# Designing a minibinder against a terminase small subunit

The target is the terminase small subunit from unclassified Caudoviricetes.

Target sequence: MINHYARATPNTRQGKLIEKAMEQAVKETAIKHGNYRDRLQAIELLFFEGYSVPKVSMILSFSERTIQRWKIDFVNSVGKNAGF

Starting binder sequence: PYEEAMKGLADLESFAEILLKKATSPEDKAAARKQLAEVKRLQRELRQSGGKVSITQFMIVIVLVSQISSIAKKLGYTPEEIEKALKNAIDFIQ

Modelled complex:
Amino acid sequence: MINHYARATPNTRQGKLIEKAMEQAVKETAIKHGNYRDRLQAIELLFFEGYSVPKVSMILSFSERTIQRWKIDFVNSVGKNAGF
Amino acid sequence: PYEEAMKGLADLESFAEILLKKATSPEDKAAARKQLAEVKRLQRELRQSGGKVSITQFMIVIVLVSQISSIAKKLGYTPEEIEKALKNAIDFIQ
Repeated sequence: MINHYARATPNTRQGKLIEKAMEQAVKETAIKHGNYRDRLQAIELLFFEGYSVPKVSMILSFSERTIQRWKIDFVNSVGKNAGF
Repeated sequence: PYEEAMKGLADLESFAEILLKKATSPEDKAAARKQLAEVKRLQRELRQSGGKVSITQFMIVIVLVSQISSIAKKLGYTPEEIEKALKNAIDFIQ
């Protein structure tokens, strides 16, 4: 989780590791995909606002298949950057 | 957070303009020009947002710092020079 929006981070070491993996995943998304702005908007809605894939699909006007793929791509990127 | 974001974007804009002038190859010029356009697009979006910065916009600043720094390194800037040029942007995302 990006620490900018969480002032009371529960565990500084663990929070920093997760934040860095997410920052690297954000940078990787932009390197790999020209549509990175749309992808990042989907990530905000899915993981920070907690909306379902169907709802994000409706909000952004992309298919559910597309939103699900972007979710999976981002989760895989975070996991890779966190050493999974 | 709006004022800090705009200060960061001003640093990114100024430095991208410097990189565009310093770049000699067509590829480096295109990269700098693209990033400058993305900075200006986000500036416009923030001005129209009524003073709010979304998580998406915050993540876009992270991208801009990373990509503009990468261009600068290719053009011979040291990490120290980049940090000085982008101080407010780096402060905003940290």

Nothing here is measured in a lab: structures and outcomes alike are computed predictions.

## Binder helix 3 and the surrounding scaffold

Is the binder's Ser66Leu variant an improvement over the starting design? No, it is predicted to be a step backward. Ser66, on binder helix 3, rests against target Lys27, and with leucine there the binder has no reliably predicted position on the target. A larger, purely nonpolar side chain may be a poor neighbour for the charged end of that lysine. Serine stays.

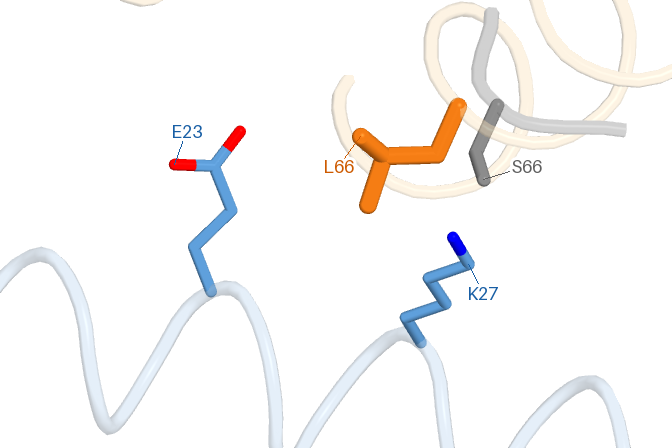
Ser66Leu beside target Glu23 and Lys27, with the old side chain in gray, the new one in orange and target residues in blue. Each close-up shows one of several predicted models, with close polar atoms joined by dashes; the text counts only contacts that most of the models share.

Is the Phe92Arg variant predicted to bind the target more strongly? No, it appears comparable. Phe92 sits on binder helix 4 and makes no lasting contact with the target, which may be why trading an aromatic ring for a positive charge matters little. The variant's placement is uncertain, however, so what the arginine does is unknown. The substitution is not kept.

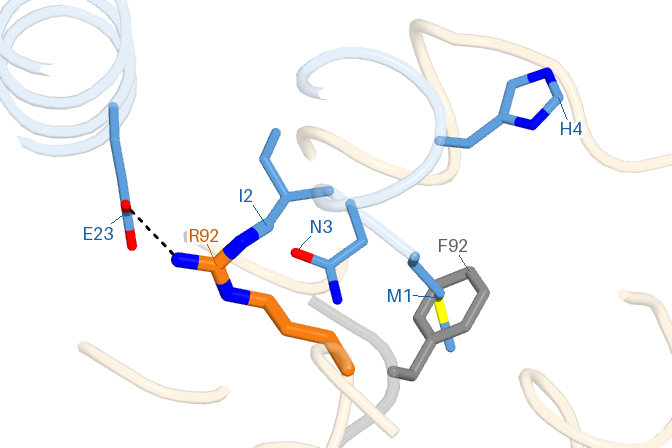
Phe92Arg, shown with target Met1, Ile2, Asn3, His4 and Glu23.

What happens to affinity when Ile55Met is introduced into the binder? Predicted affinity falls. Ile55, at the start of binder helix 3, lies against target Glu44 and Phe48 and makes a backbone hydrogen bond to that glutamate. The methionine variant yields no dependable model of the complex. Both side chains are hydrophobic, so the loss may come from methionine's greater length and flexibility. Isoleucine is retained.

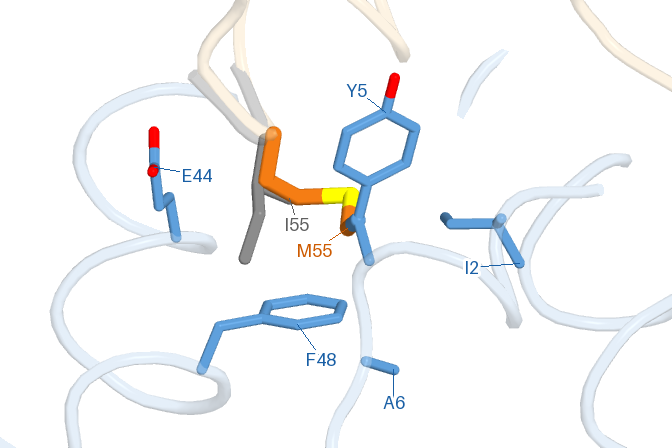
Ile55Met among target Ile2, Tyr5, Ala6, Glu44 and Phe48.

How does Ser54Gly affect the binder's recognition of the target? Recognition is predicted to suffer. Binder Ser54, in the loop leading into helix 3, only grazes target Glu44, and the glycine variant cannot be placed with confidence. So faint a contact hardly explains the result. One possibility is that glycine loosens the loop and unsettles the start of the helix. The design keeps its serine.

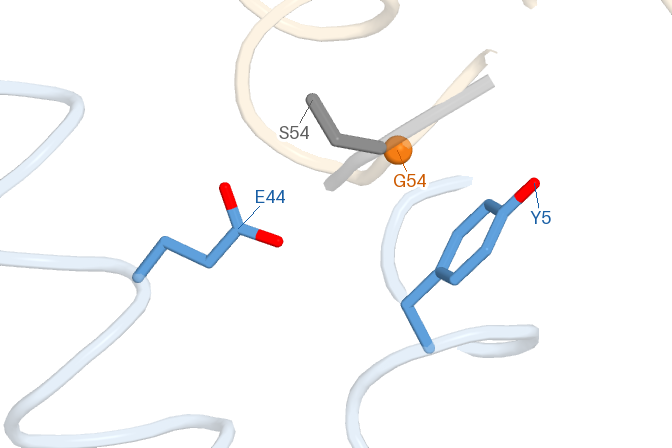
Ser54Gly near target Tyr5 and Glu44.

Does Ala10Glu improve on the best design so far? No, the two are predicted to be on par. Position 10 is on binder helix 1, and neither alanine nor glutamate keeps up any contact with the target. The added negative charge presumably lies too far away to matter, and it is not carried forward.

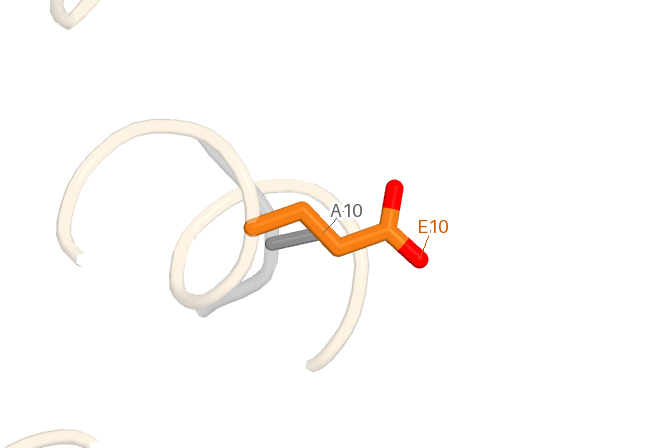
Ala10Glu, with no target residue close enough to be drawn.

Is the Ser66His variant expected to bind more strongly? No, it appears in the prediction to bind more weakly. Binder Ser66 touches target Lys27, whereas the histidine variant finds no convincing arrangement on the target. Histidine can form hydrogen bonds, so polarity alone seems insufficient here. Like leucine, it adds bulk without a negative charge to complement the lysine. Serine again stays.

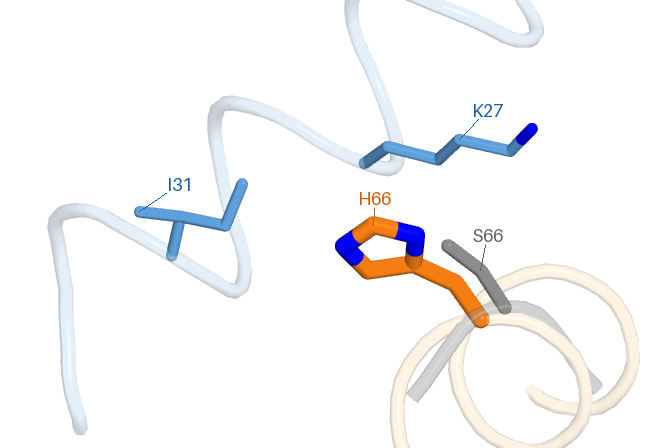
Ser66His beside target Lys27 and Ile31.

## The first turns of binder helix 3

What does Thr56Tyr do to affinity for the target? Computed affinity falls. Binder Thr56 fits against target Leu40 and Gln41 and hydrogen bonds to target Glu44 through both backbone and side chain. With tyrosine, the bound arrangement is uncertain. Tyrosine also has a hydroxyl, but carries it at the far end of a large ring, probably overshooting the glutamate and crowding a site that suits compact threonine. The substitution is dropped.

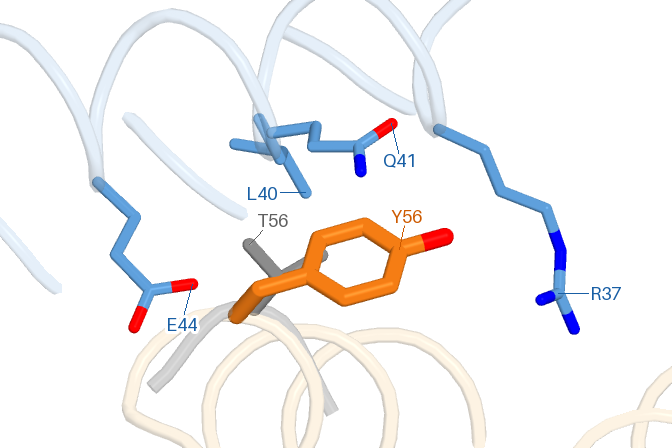
Thr56Tyr with target Arg37, Leu40, Gln41 and Glu44.

What is the effect of Ile60Val on how well the binder recognises the target? Modelled recognition suffers. Binder Ile60 leans on target Arg37, whose side chain offers a hydrocarbon stretch below its charged tip. Valine is one carbon smaller and might cover that stretch less well in this version of the binder, but there is no trustworthy structure of the variant to confirm it. The starting design remains the best design so far.

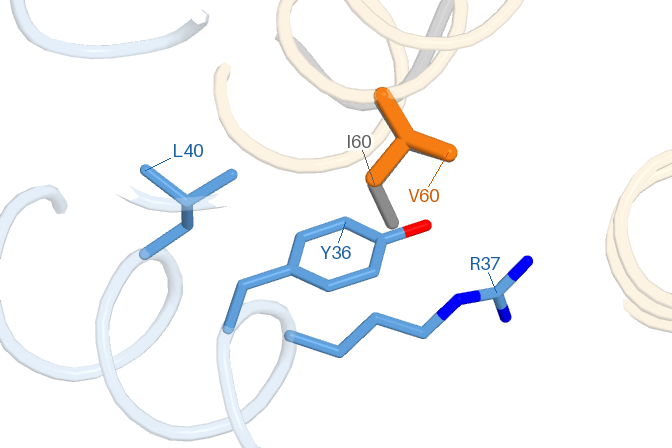
Ile60Val facing target Tyr36, Arg37 and Leu40.

Is the Phe58Tyr variant an improvement over the best design so far? Yes, it is a large predicted improvement. Phe58, on binder helix 3, nestles against target Ile2, His4 and Tyr5, yet the tyrosine replacing it holds no consistent contact at this step. The contacts therefore do not explain the gain. The added hydroxyl may suit a partly exposed position near the start of the target chain, though that is conjecture. Phe58Tyr is carried forward.

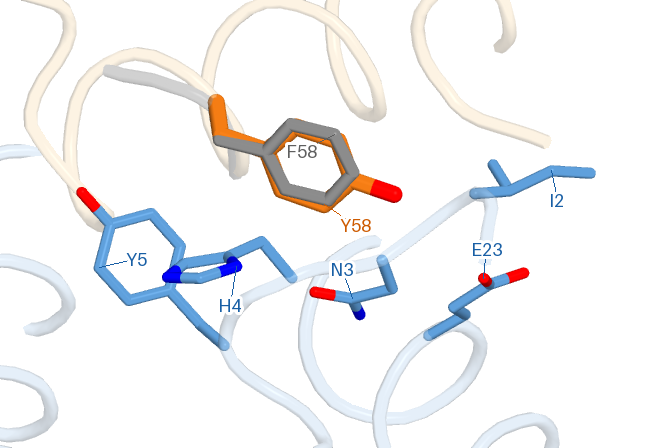
Phe58Tyr with target Ile2, Asn3, His4, Tyr5 and Glu23.

## Target Arg37, Lys27 and the edges of the site

Is the Arg41Leu variant predicted to bind the target more strongly? Yes, its modelled binding is stronger. Arg41, on binder helix 2, lies against target Arg37, bringing two positive charges close together. Leucine preserves the packing without the charge, so relief of repulsion is the likely reason. Binder Glu38 also gains a hydrogen bond to target Tyr36. Arg41Leu joins Phe58Tyr in the best design so far.

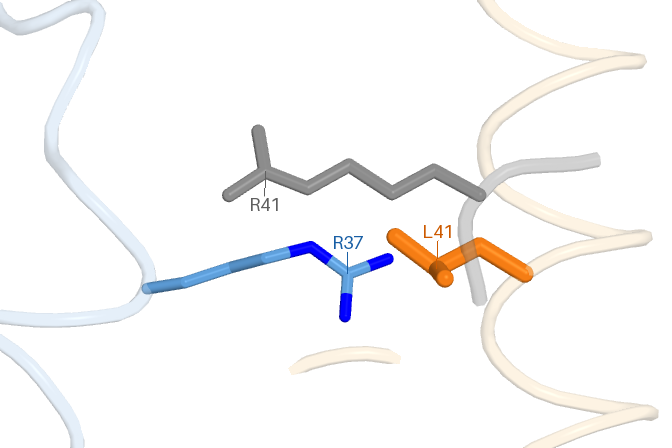
Arg41Leu next to target Arg37.

What happens to affinity when the binder receives Glu4Ile? Predicted affinity holds steady. Neither side chain at this helix 1 position engages the target consistently. Elsewhere, binder Tyr58 loses a hydrogen bond to the backbone of target Met1 and its packing against target Tyr5, both seen in the best design so far. Their loss at no evident cost suggests that they contribute little. Glu4Ile is set aside.

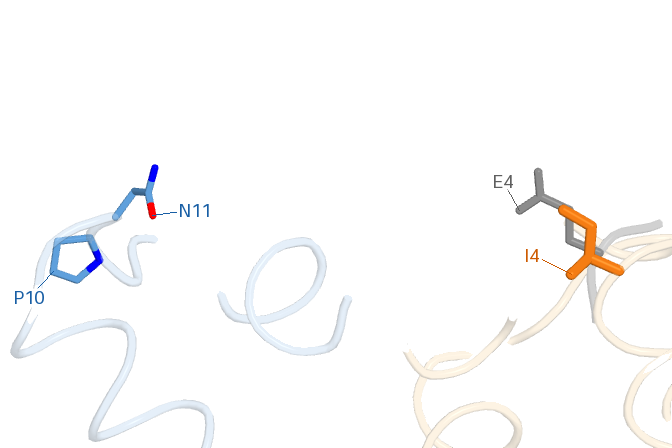
Glu4Ile, shown with target Pro10 and Asn11.

How does Ser66Asp change the binder's recognition of the target? Recognition is predicted to improve. Aspartate sits against target Lys27, as serine did. No salt bridge is seen, but a short, negative side chain plausibly complements the lysine in a way that leucine and histidine, tried in the starting design, cannot. The gain comes even though binder Glu38 loses a backbone hydrogen bond to target Arg37, and binder Tyr58 loses its bond to the backbone of target Met1. Ser66Asp is kept.

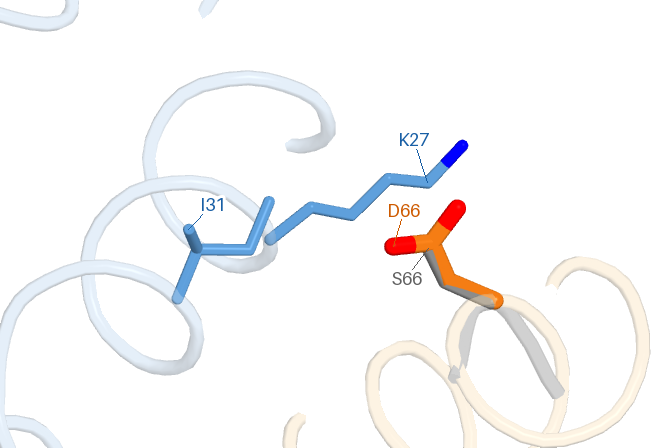
Ser66Asp beside target Lys27 and Ile31.

Does Ile55Thr make a better binder than the best design so far? No, it is computed to be on par. Binder Ile55 now touches target Tyr5, Glu44 and Phe48. Threonine keeps the latter two, while binder Glu38 regains its backbone hydrogen bond to target Arg37. Threonine branches close to the backbone, like isoleucine and unlike methionine, so shape may be what counts, although methionine was tried in an earlier design. Isoleucine stays.

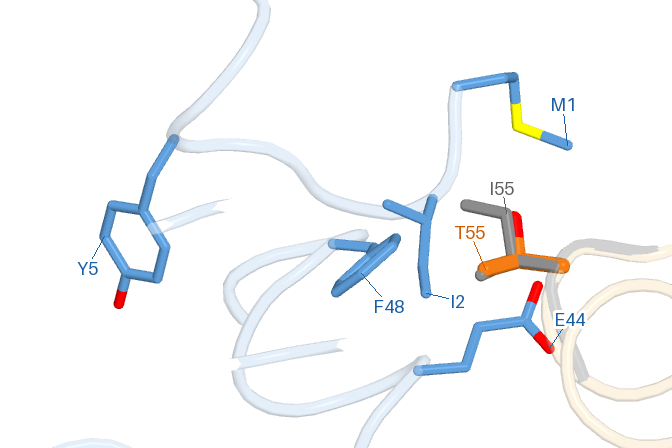
Ile55Thr among target Met1, Ile2, Tyr5, Glu44 and Phe48.

Is the Glu38Tyr variant expected to hold the target more tightly? No, it is predicted to bind far more weakly. Glu38, on binder helix 2, forms a salt bridge with target Arg37 and a hydrogen bond with target Tyr36. The tyrosine variant has no credible placement on the target. A neutral ring cannot replace the salt bridge, and its bulk probably adds to the damage. Glutamate is retained.

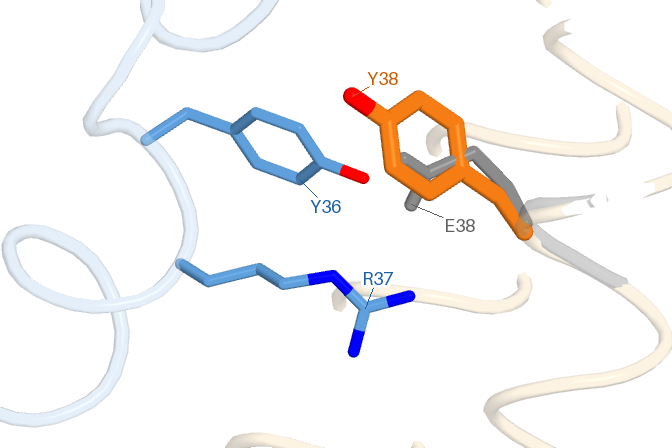
Glu38Tyr laid onto the earlier design's pose, with target Tyr36 and Arg37.

## The binder's periphery and central contacts

What becomes of affinity when Val53Ile is introduced? Modelled affinity is essentially unchanged. Position 53 lies in the binder loop before helix 3, where neither valine nor isoleucine stays in touch with the target, so the extra carbon seems to find nothing useful to cover. Nearby, binder Ile55 loses its contact with target Tyr5, again without apparent penalty. The design keeps valine.

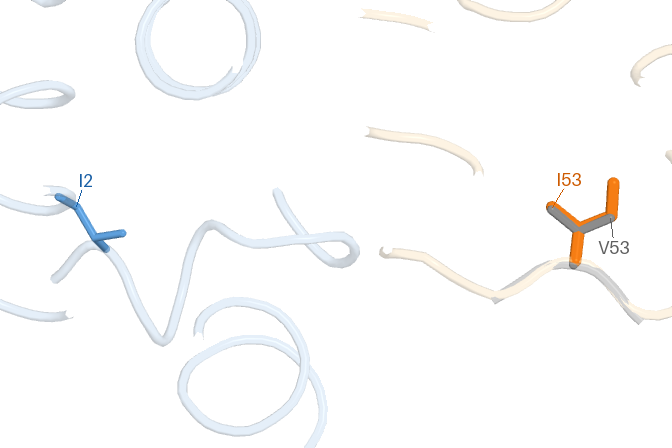
Val53Ile near target Ile2.

How does Ile60Val affect recognition when the binder also carries Phe58Tyr, Arg41Leu and Ser66Asp? Predicted recognition looks essentially the same. Valine rests on target Arg37 just as isoleucine does. The same substitution sets the starting design back, so its effect depends on context. Perhaps the improved interface can spare a little packing, though no step shows which of the kept substitutions allows this. Isoleucine remains.

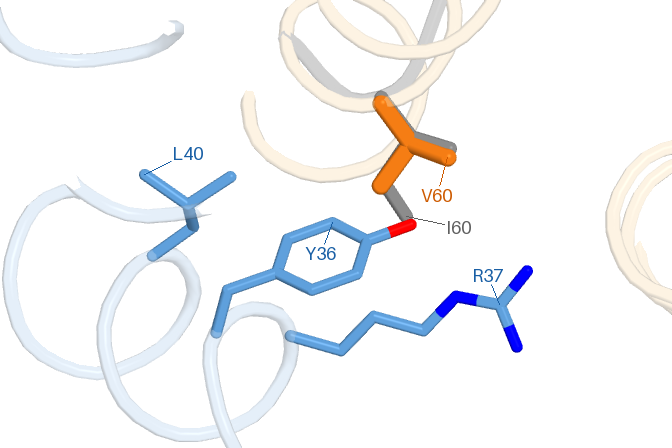
Ile60Val with target Tyr36, Arg37 and Leu40.

Is the Pro26Glu variant an advance on the best design so far? No, the prediction puts them level. Position 26, at the beginning of binder helix 2, is away from the target with either residue. Binder Glu38 recovers its backbone hydrogen bond to target Arg37, a bond that comes and goes without tracking the outcomes. The substitution is not adopted.

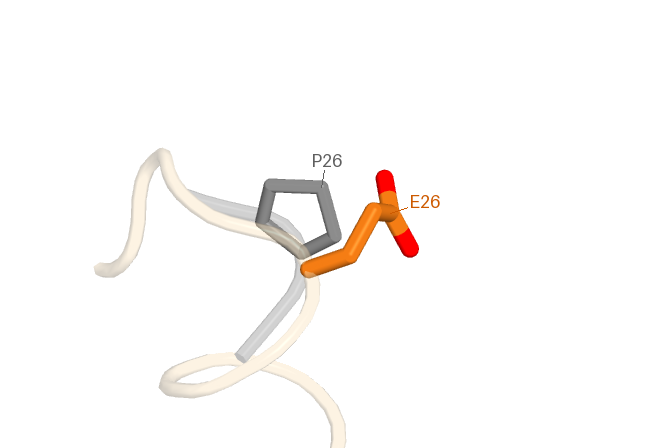
Pro26Glu, with no target residue near enough to be shown.

What happens to affinity when Glu45Gln is made in the binder? Computed affinity holds steady. Glu45, on binder helix 2, forms a salt bridge with target Arg37, while neutral glutamine makes no persistent contact. The bridge appears dispensable, possibly because binder Glu38 already pairs with the same arginine, and because exposed charge pairs must compete with water. With nothing gained, glutamate stays.

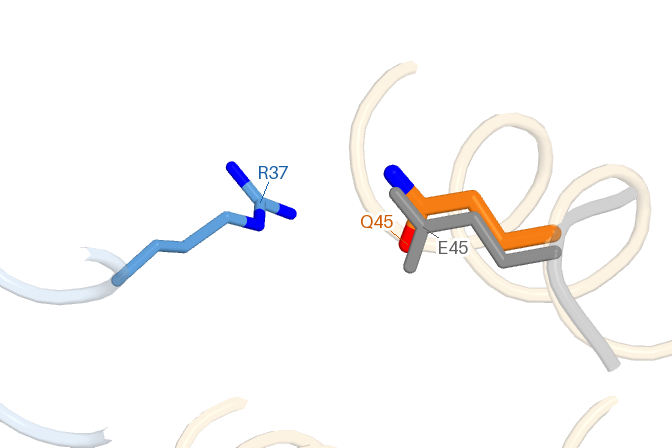
Glu45Gln next to target Arg37.

How does affinity for the target respond to Val63Phe? Predicted affinity falls sharply. Val63, on binder helix 3, tucks in among target Val26, Ala30 and Tyr36, and the phenylalanine variant cannot be seated reliably. The patch is largely hydrophobic, but it seems to have room only for a small side chain, and a ring would probably push the helices apart. Valine is retained.

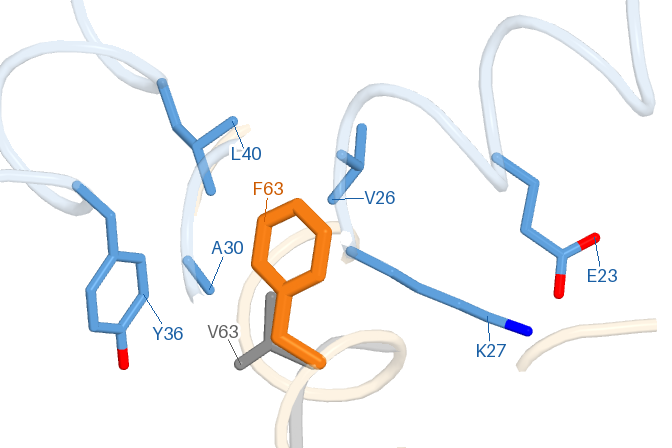
Val63Phe laid onto the earlier design's pose, with target Glu23, Val26, Lys27, Ala30, Tyr36 and Leu40.

## The whole interface

The best design overall carries Arg41Leu, Phe58Tyr and Ser66Asp. It is predicted to bind far better than the starting design, and its interface is modelled with confidence.

Final binder sequence: PYEEAMKGLADLESFAEILLKKATSPEDKAAARKQLAEVKLLQRELRQSGGKVSITQYMIVIVLVDQISSIAKKLGYTPEEIEKALKNAIDFIQ

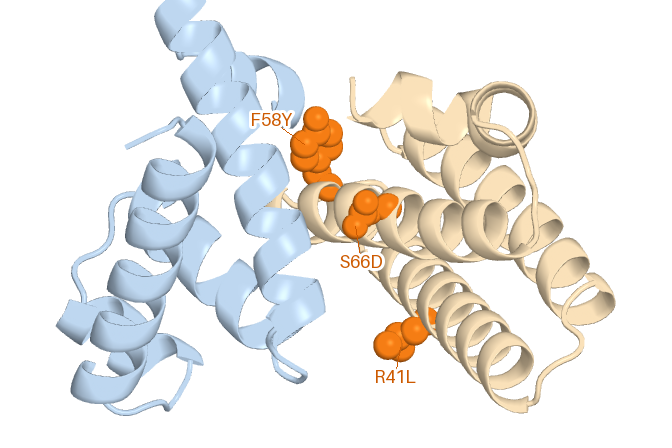
The whole final complex, with the target in pale blue, the binder in pale orange and the side chains that differ from the start as orange spheres.

## What this target wants from a binder

The predictions favor a helix that lays compact side chains against the target's helices. Binder Ile55 covers target Tyr5, Glu44 and Phe48, and threonine serves about as well there. Binder Thr56 supplies a short hydrogen-bonding partner for target Glu44, and binder Val63 a small nonpolar group for target Val26, Ala30 and Tyr36. Binder Met59 meets target Val26 and Leu40, and binder Ile62 meets target Glu23 and Lys27, though no step tests either position.

Around target Arg37, the predictions favor a negative charge supported by nonpolar packing: glutamate at binder position 38, leucine at 41 and isoleucine at 60, where valine is tolerated only in the improved design. The further charge at binder position 45 appears optional. Beside target Lys27, aspartate is the preferred residue among those tried at binder position 66. At binder position 58, tyrosine is strongly favored over phenylalanine, for reasons the contacts leave open.

The predictions argue against large rings at binder positions 38, 56 and 63, leucine or histidine at 66, and a positive charge facing target Arg37. They also disfavor glycine at binder position 54 and methionine at 55, at least in the starting design. The substitutions tried at binder positions 4, 10, 26, 53 and 92, all outside the main contact surface, bring no predicted gain.